# Fitting a nanobody to a formylmethanofuran dehydrogenase subunit E domain

How does a binder cover hydrophobic side chains while accommodating the charges beside them? That is the problem posed by this site on a bacterial formylmethanofuran dehydrogenase subunit E domain-containing protein, where leucine, valine and proline mix with arginine, aspartate and polar backbone groups.

Target: MRDPLAELLGALEPGGTFRYTYEDAVKLSGHSCPTVAGAYLMTAVALRALYPDGVGVRGEVEVAMGGPPDDGGTGPMAQVIALLTGAAPQTGFGGLMGKFRRKDLLTFDPALRGRVRFRRVDTGAAVEVTYSPASVPPAPEMSPLMVAVLGGRATAEEQRRFGALWQARVRDILTGDPARVVQVARAA

Starting nanobody: QGQLVESGGGLVQPGGSLRLSCADAGDISLSLYLAWYRQAPGKERELVARINVLDIATYADFVKGRFTISRDNAKSTLYLQMNSLKPEDTAMYYCARRGLFSRSRGGFDYWGQGTRVTVSA

Predicted complex (target, then binder):
């Protein structure tokens, strides 16, 4: 991603980019799970659609989350999306002399019913992305393993198996066919 | 709605190299994922390599590190670098694309006409 504010303030050379990886999203969130993976993948899909000929520009995308900030995974997804896009909620950077604002670029709109809308500020071009992690289901043994782990009854082997299966699903989401878990549509 | 056009096939000796290209008159960068498939005479079409929207590549087991899939969005081109070619790699090679805005759940929307690769002992 390019970042004009980072260029202005000397954190990037002119024409330089920030490279955000899935690991950066994990470091921000403190965990690797289908929610963090989904936020990373949804953002990649949206930016590909909005910037087909180039690299996306941080702070020049508005994001509307399709649920309230305290609903399930919406808040954690919003944090990852904010990291990647520079679209911050009301806690974000206020800007410099009416430029480079991060604040209020990310909002929560339950009327989108779980969709996430990404809009380019410069062109008004927009897409809506849906994430469906159930299309990559957990292994059948995950339910009993989770009960044992969370109940404090898991053996060391069961804890290792639980973690391995958890991360295998995350890998499948990230490395597989994106059409299994994301759908994208143009928006007005 | 681009048409996928493969090139770079030909006749090569065992151990040789070829680079296949796939160009799209539309915009190959507007893709969820891209792939190379091959079909030998009398055999079913089989996956060779796939690259997803995160630029993560997946290869068939028979590739064994010999082939590399890549893309150049600026040139709207998908590549397959094929090294250490063997007679069993002889096939018609096709590129395939899944569009970003496709409403179907899985599969490829567009296929090329193919380019022939012959590895002659």
């Amino acid at each position: 991603m390019r970042d004009p504010l980072a260029e202005l303030l000397g954190a990037l050379e002119p024409g330089g980019t920030f490279r955000y990886t899935y690991e950066d999203a994990v470091k921000l969130s403190g965990h690797s799970c289908p929610t963090v993976a989904g936020a990373y993948l949804m953002t990649a899909v949206a930016l590909r659609a909005l910037y087909p000929d180039g690299v996306g520009v941080r702070g020049e995308v508005e994001v509307a989350m399709g649920g309230p900030p305290d609903d399930g995974g919406t808040g954690p997804m919003a944090q990852v999306i904010a990291l990647l896009t520079g679209a911050a909620p009301q806690t974000g950077f206020g800007g410099l002399m009416g430029k480079f604002r991060r604040k209020d670029l990310l909002t929560f709109d339950p009327a989108l019913r779980g969709r996430v809308r990404f809009r380019r500020v410069d062109t008004g071009a927009a897409v809506e992305v849906t994430y469906s992690p159930a299309s990559v289901p957990p292994a059948p043994e995950m339910s009993p393993l989770m009960v044992a782990v969370l109940g404090g009854r898991a053996t060391a082997e069961e804890q290792r198996r639980f973690g391995a299966l958890w991360q295998a699903r995350v890998r499948d989401i990230l490395t597989g066919d994106p059409a299994r878990v994301v759908q994208v549509a143009r928006a007005a | 709605q681009g048409q996928l056009v493969e090139s770079g096939g030909g006749l090569v000796q065992p151990g040789g190299s070829l680079r296949l290209s796939c160009a799209d008159a539309g915009d190959i960068s507007l893709s969820l994922y891209l792939a190379w498939y091959r079909q030998a005479p009398g055999k079913e079409r089989e996956l060779v390599a796939r690259i997803n929207v995160l630029d993560i590549a997946t290869y068939a087991d028979f590739v064994k590190g010999r082939f590399t899939i890549s893309r150049d969005n600026a040139k709207s081109t998908l590549y397959l670098q094929m090294n250490s070619l063997k007679p069993e790699d002889t096939a018609m090679y096709y590129c395939a694309r899944r569009g970003l805005f496709s409403r179907s759940r899985g599969g490829f929307d567009y296929w090329g006409q193919g380019t022939r690769v012959t590895v002659s002992a």

Numbering runs sequentially along each chain and follows no antibody scheme. All structures and effects on binding are computed rather than measured, reflecting a prediction model's assessment of the interface. Every substitution is in the binder.

## L30→D and R50→Y

What happens when CDR1 gains an acid and CDR2 trades a base for an aromatic ring? Predicted affinity falls far below that of the starting design, which is kept. L30 lies against target A49 and P52, while R50 has no consistent partner. A carboxylate may suit that nonpolar spot poorly, but the mutant cannot be placed reliably enough to tell.

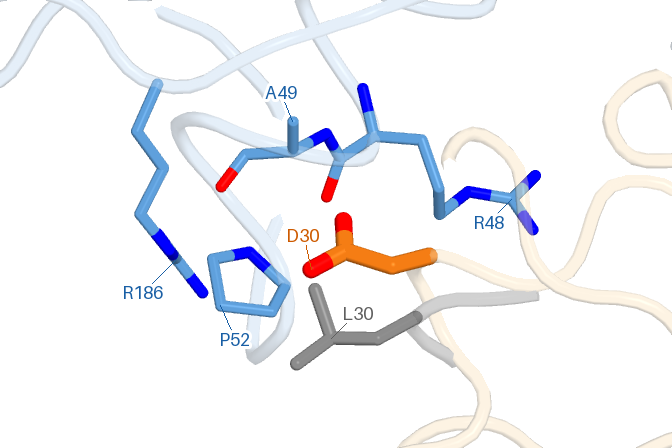
L30→D, overlaid on the earlier pose, with the old side chain gray, the new one orange and target R48, A49, P52 and R186 blue. Dashes in these pictures mark polar contacts in a single prediction; only those that persist from model to model count as bonds in the text.

## L54→F and R98→V

Does a ring at 54, with valine at 98, improve the fit? The pair is expected to hurt greatly and is dropped. In CDR2, L54 nestles among target Y40, L41 and L174, whereas R98 in CDR3 only grazes target A179. Phenylalanine may be too bulky for the leucine's niche, although the new contacts are uncertain.

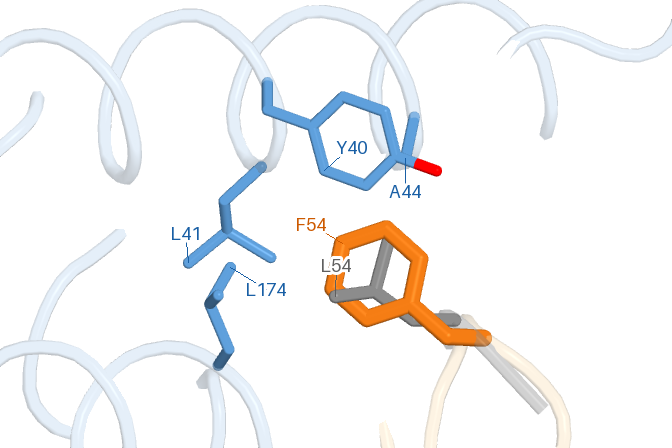
L54→F beside target Y40, L41, A44 and L174.

## Y33→K and L100→W

How do lysine in CDR1 and tryptophan in CDR3 fare? The mutant is far inferior to the start by the score, and its position is unresolved. Y33 hydrogen-bonds to target D177 and leans on P178, while L100 meets target R48 and A49. Lysine could in principle pair with the aspartate, but losing the ring or crowding position 100 may cost more.

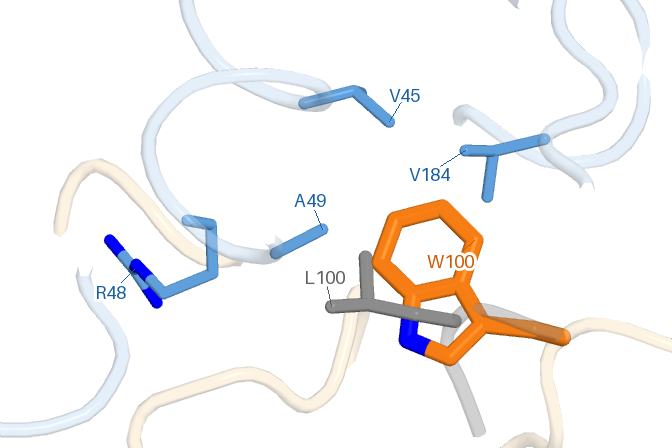
L100→W, overlaid on the earlier pose, near target V45, R48, A49 and V184.

## L30→N and V53→I

What follows from an amide at 30 and an extra carbon at 53? Predicted affinity falls steeply, so the starting design stands. In CDR2, V53 contacts target V45, R48 and P178, and its backbone hydrogen-bonds to R48. Asparagine may be a poor replacement for L30 against target A49 and P52, but no dependable structure emerges to separate the effects.

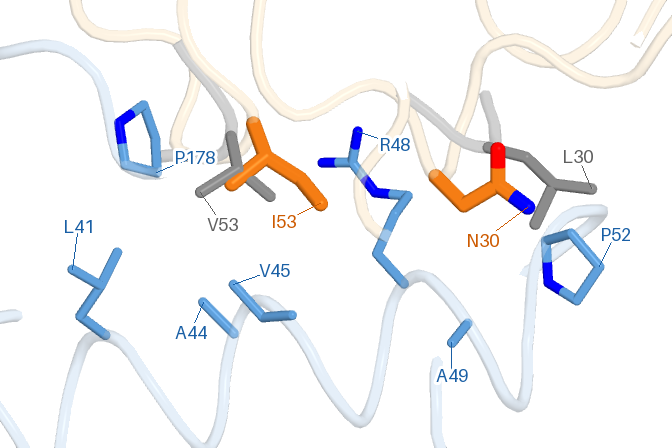
V53→I and L30→N, overlaid on the earlier pose, near target V45, R48, A49, P52 and P178.

## R98→K and R103→K

Does exchanging two CDR3 arginines for lysines matter? It is expected to help, and this mutant becomes the best design so far. Where R98 only brushes target A179, K98 settles against both D177 and A179. Position 103 stays at the fringe of target Q183. Elsewhere, binder I56 gains contact with target L174, and binder F101 with target A49. The slimmer lysine plausibly fits better beside the aspartate, though neither substitution is tested alone.

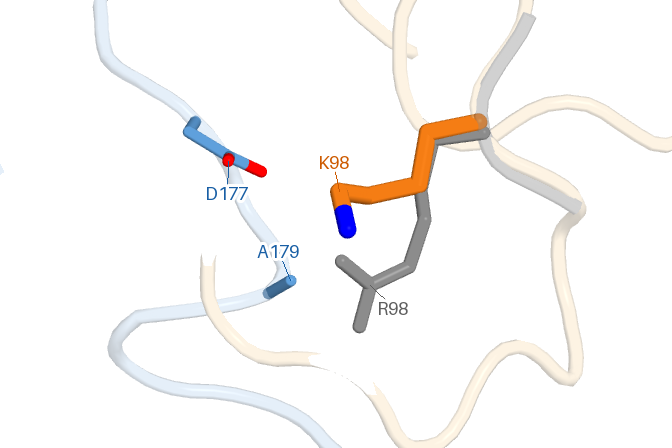
R98→K beside target D177 and A179.

## T58→S and F101→M

Can serine and methionine stand in for threonine and phenylalanine? By the score, the result is far inferior to the best design so far. T58 in CDR2 hardly reaches target T175, but F101 in CDR3 spans target A49, V127, V184, A185 and R186. A flexible methionine may cover that patch less well than a flat ring, though the mutant's placement is doubtful.

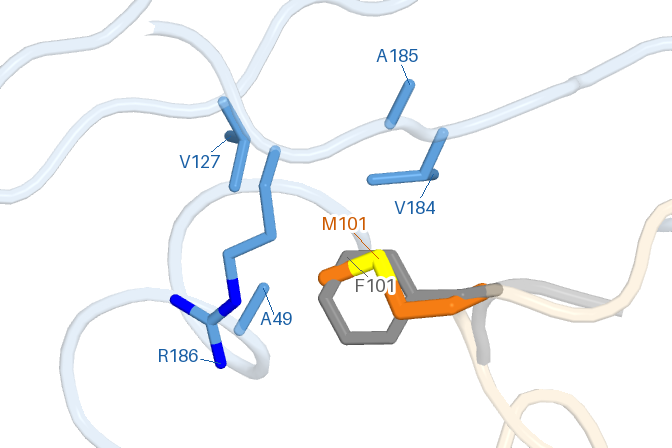
F101→M among target A49, V127, V184, A185 and R186.

## S102→V and R105→L

What if CDR3 becomes more hydrophobic? Predicted affinity falls sharply, and neither substitution is kept. Before and after, position 102 skims target Q183 and position 105 skims target D177 and A179, so the new side chains seem to bury little. Meanwhile binder K98 loses target A179 and binder L100 loses target V45, suggesting a disturbed loop.

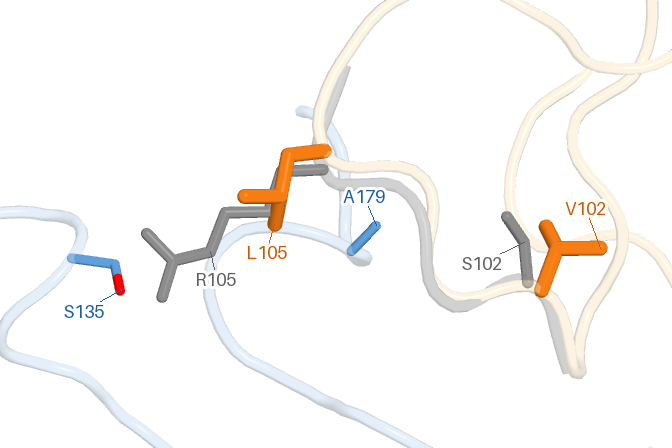
R105→L and S102→V near target S135 and A179.

## K103→R and G106→E

What comes of restoring arginine at 103 while putting glutamate at 106? Together they are expected to hurt badly, and no trustworthy complex results. K103 has only a glancing contact with target Q183, and G106 has no lasting one, so contacts do not explain the loss. CDR3 may need glycine's flexibility or tolerate the acid poorly.

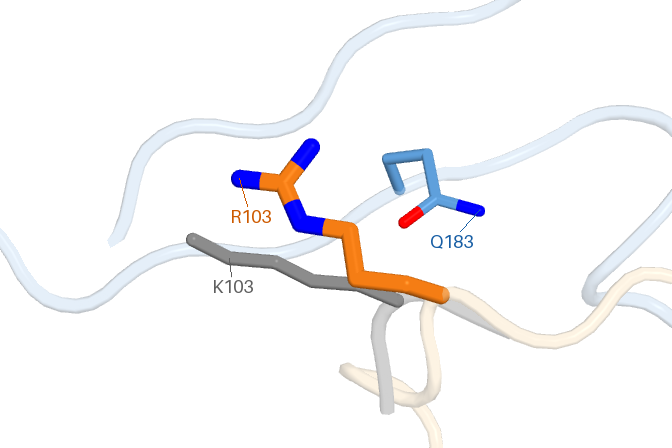
K103→R, overlaid on the earlier pose, near target Q183.

## Y33→A and L54→F

Can the binder give up a ring at 33 and take one on at 54? This mutant is far inferior by the score, with no clear binding orientation. Alanine removes most of the side chain that covers target G176, D177 and P178. Phenylalanine again replaces the leucine beside target Y40, L41 and L174, and either change could be responsible.

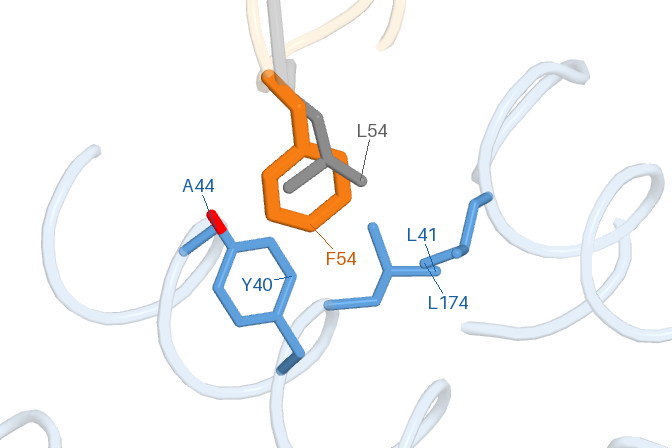
L54→F, overlaid on the earlier pose, beside target Y40, L41, A44 and L174.

## L30→V and L54→Y

How does the interface respond when one leucine shrinks and another becomes tyrosine? Predicted affinity falls a long way, and both leucines stay. Valine shortens the side chain resting on target P52, while tyrosine demands more room by target Y40, L41 and L174. The new geometry is unreliable, but the result fits a size limit at 54.

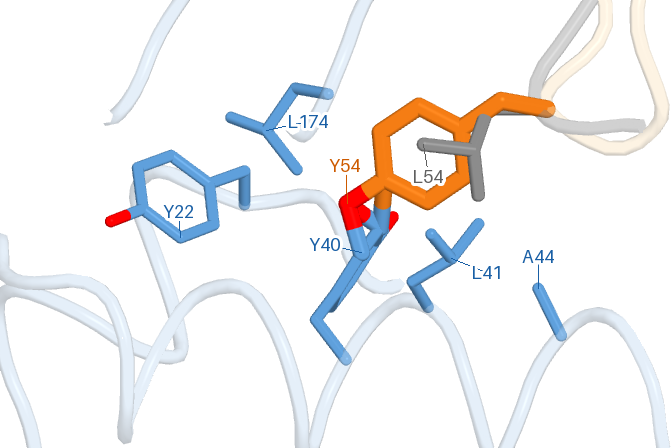
L54→Y beside target Y22, Y40, L41, A44 and L174.

## L30→Q and V53→I

What does isoleucine at 53 do when paired with glutamine at 30? Predicted affinity rises, and both substitutions join the two lysines in the best design so far. Q30 keeps the contact with target P52 and adds a hydrogen bond to the backbone of target R48. I53 still meets target V45, R48 and P178, though without the backbone hydrogen bond. Binder S29 also loses its bond to the target P52 backbone, and binder L100 its contact with target V45.

Glutamine may reach a partner that the shorter asparagine cannot, although the asparagine mutant also lacks the two lysines.

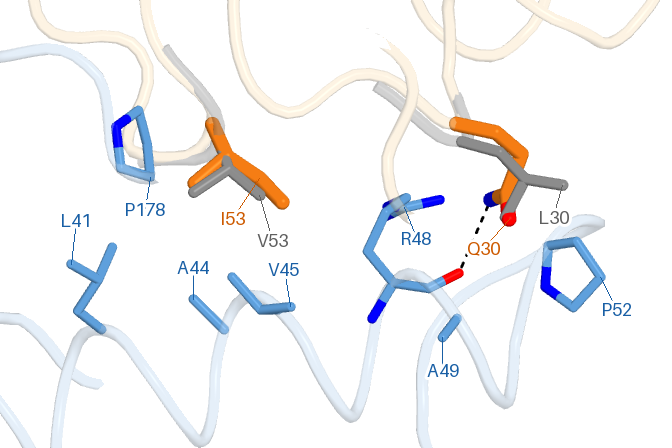
V53→I and L30→Q near target V45, R48, A49, P52 and P178.

## F101→L and S102→K

Is leucine at 101, with lysine next door, a useful exchange? It is expected to hurt severely and is set aside. Of the broad target patch under F101, L101 retains only R186. K102 forms a backbone-to-backbone hydrogen bond with target V184, and binder L100 regains target V45, but these gains apparently cannot replace the ring's coverage.

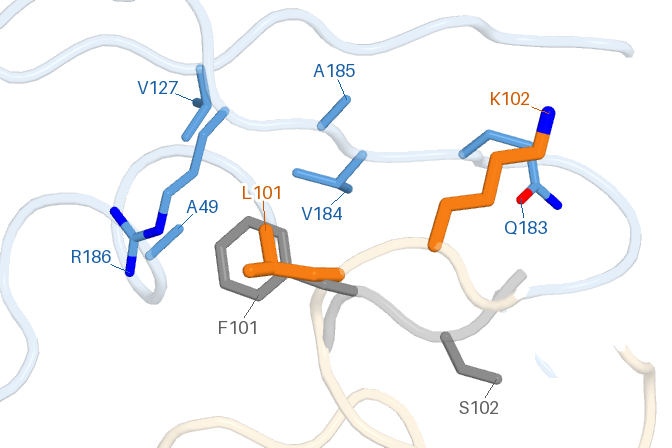
F101→L and S102→K near target A49, V127 and Q183 through R186.

## S102→T and R105→Q

What about neutral, polar replacements at 102 and 105? Predicted affinity is essentially unchanged, so the best design so far is retained. R105, which by now hydrogen-bonds to the backbone of target R180, gives way to a glutamine with only light contacts. T102 remains peripheral, and binder F101 loses target A49. Neither lost interaction appears essential here.

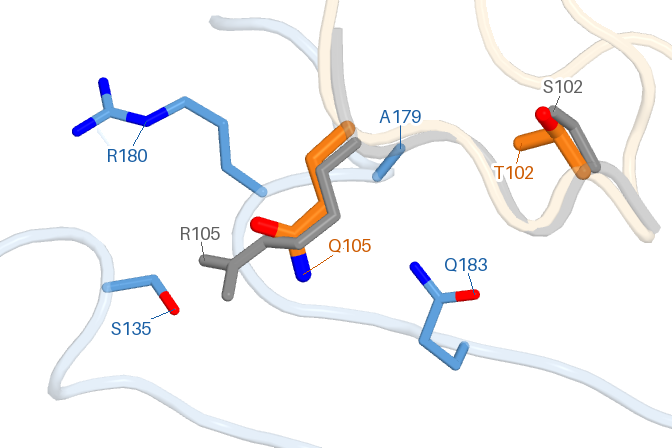
R105→Q and S102→T near target S135, A179, R180 and Q183.

## S29→G and L54→I

Do glycine at 29 and a shifted methyl branch at 54 make a difference? The mutant is far inferior by the score and is discarded. G29 loses serine's faint contacts with target R48 and P52. I54 leaves target Y40, L41 and L174 for L50 and A125, indicating a different binding arrangement. Either the altered branching or a looser CDR1 could contribute.

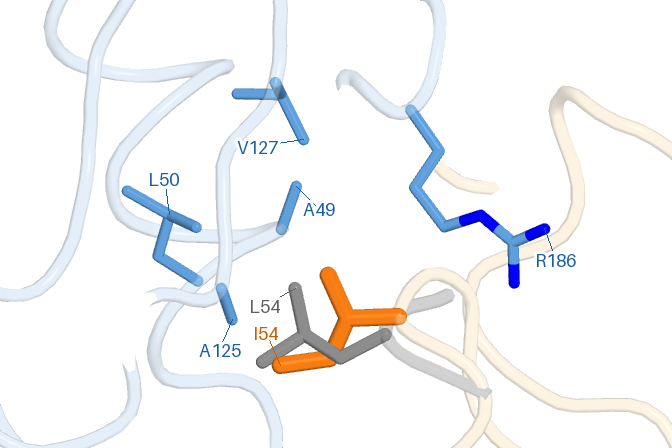
L54→I, with the old binder overlaid on the new pose, near target A49, L50, A125, V127 and R186.

## Y33→L and S104→N

How do leucine at 33 and asparagine at 104 perform? The mutant is superior by the score, and both substitutions are kept. L33 contacts only target D177, where tyrosine also covers G176 and P178, but binder R50 now reaches target G176. Position 104 still just brushes target A179. Leucine may leave its neighbours room to settle, though the contacts cannot assign the gain to either substitution.

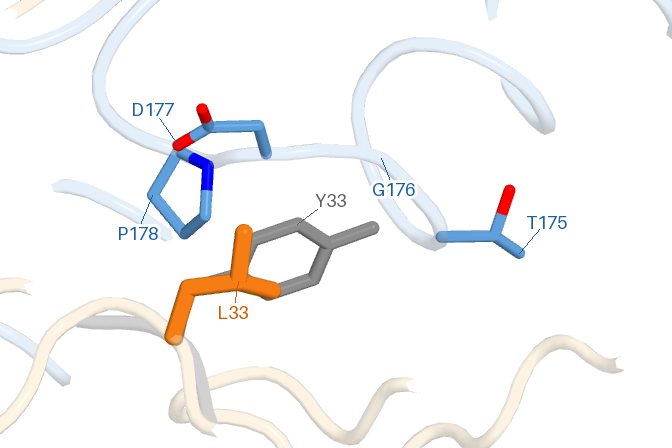
Y33→L beside target T175, G176, D177 and P178.

## L30→Q, Y33→L, V53→I, R98→K, R103→K and S104→N together

The best design overall carries these six substitutions. Its predicted affinity is far above that of the start, and its interface is modelled with confidence.

Final nanobody: QGQLVESGGGLVQPGGSLRLSCADAGDISQSLLLAWYRQAPGKERELVARINILDIATYADFVKGRFTISRDNAKSTLYLQMNSLKPEDTAMYYCARKGLFSKNRGGFDYWGQGTRVTVSA

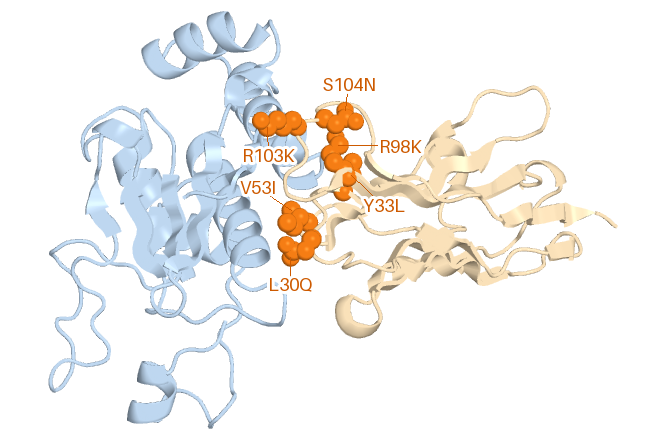
The final complex, with the target pale blue, the binder pale orange and the substituted side chains as orange spheres.

What does this target want from a binder? The predictions favor hydrophobic side chains of particular shapes: L54 against target Y40, L41 and L174, and the F101 ring across target A49, V127 and V184 through R186. Binder L32, I53, I56 and L100 add aliphatic cover over the target's helices.

They also favor polar groups with the reach to find a partner. K98 forms a salt bridge with target D177, which binder L33 also contacts. The target's backbone takes part in hydrogen bonds at R48 with binder Q30, at L174 through G176 with binder N52, and at R180 with the apparently replaceable binder R105.

The predictions disfavor mutants with a ring or isoleucine at 54, no ring at 101, aspartate, asparagine or valine at 30, lysine or alanine at 33, hydrophobic residues at 102 and 105, or glutamate at 106. Because the substitutions all come in pairs, these preferences are inferences, best supported at 54 and 101, where different replacements point the same way.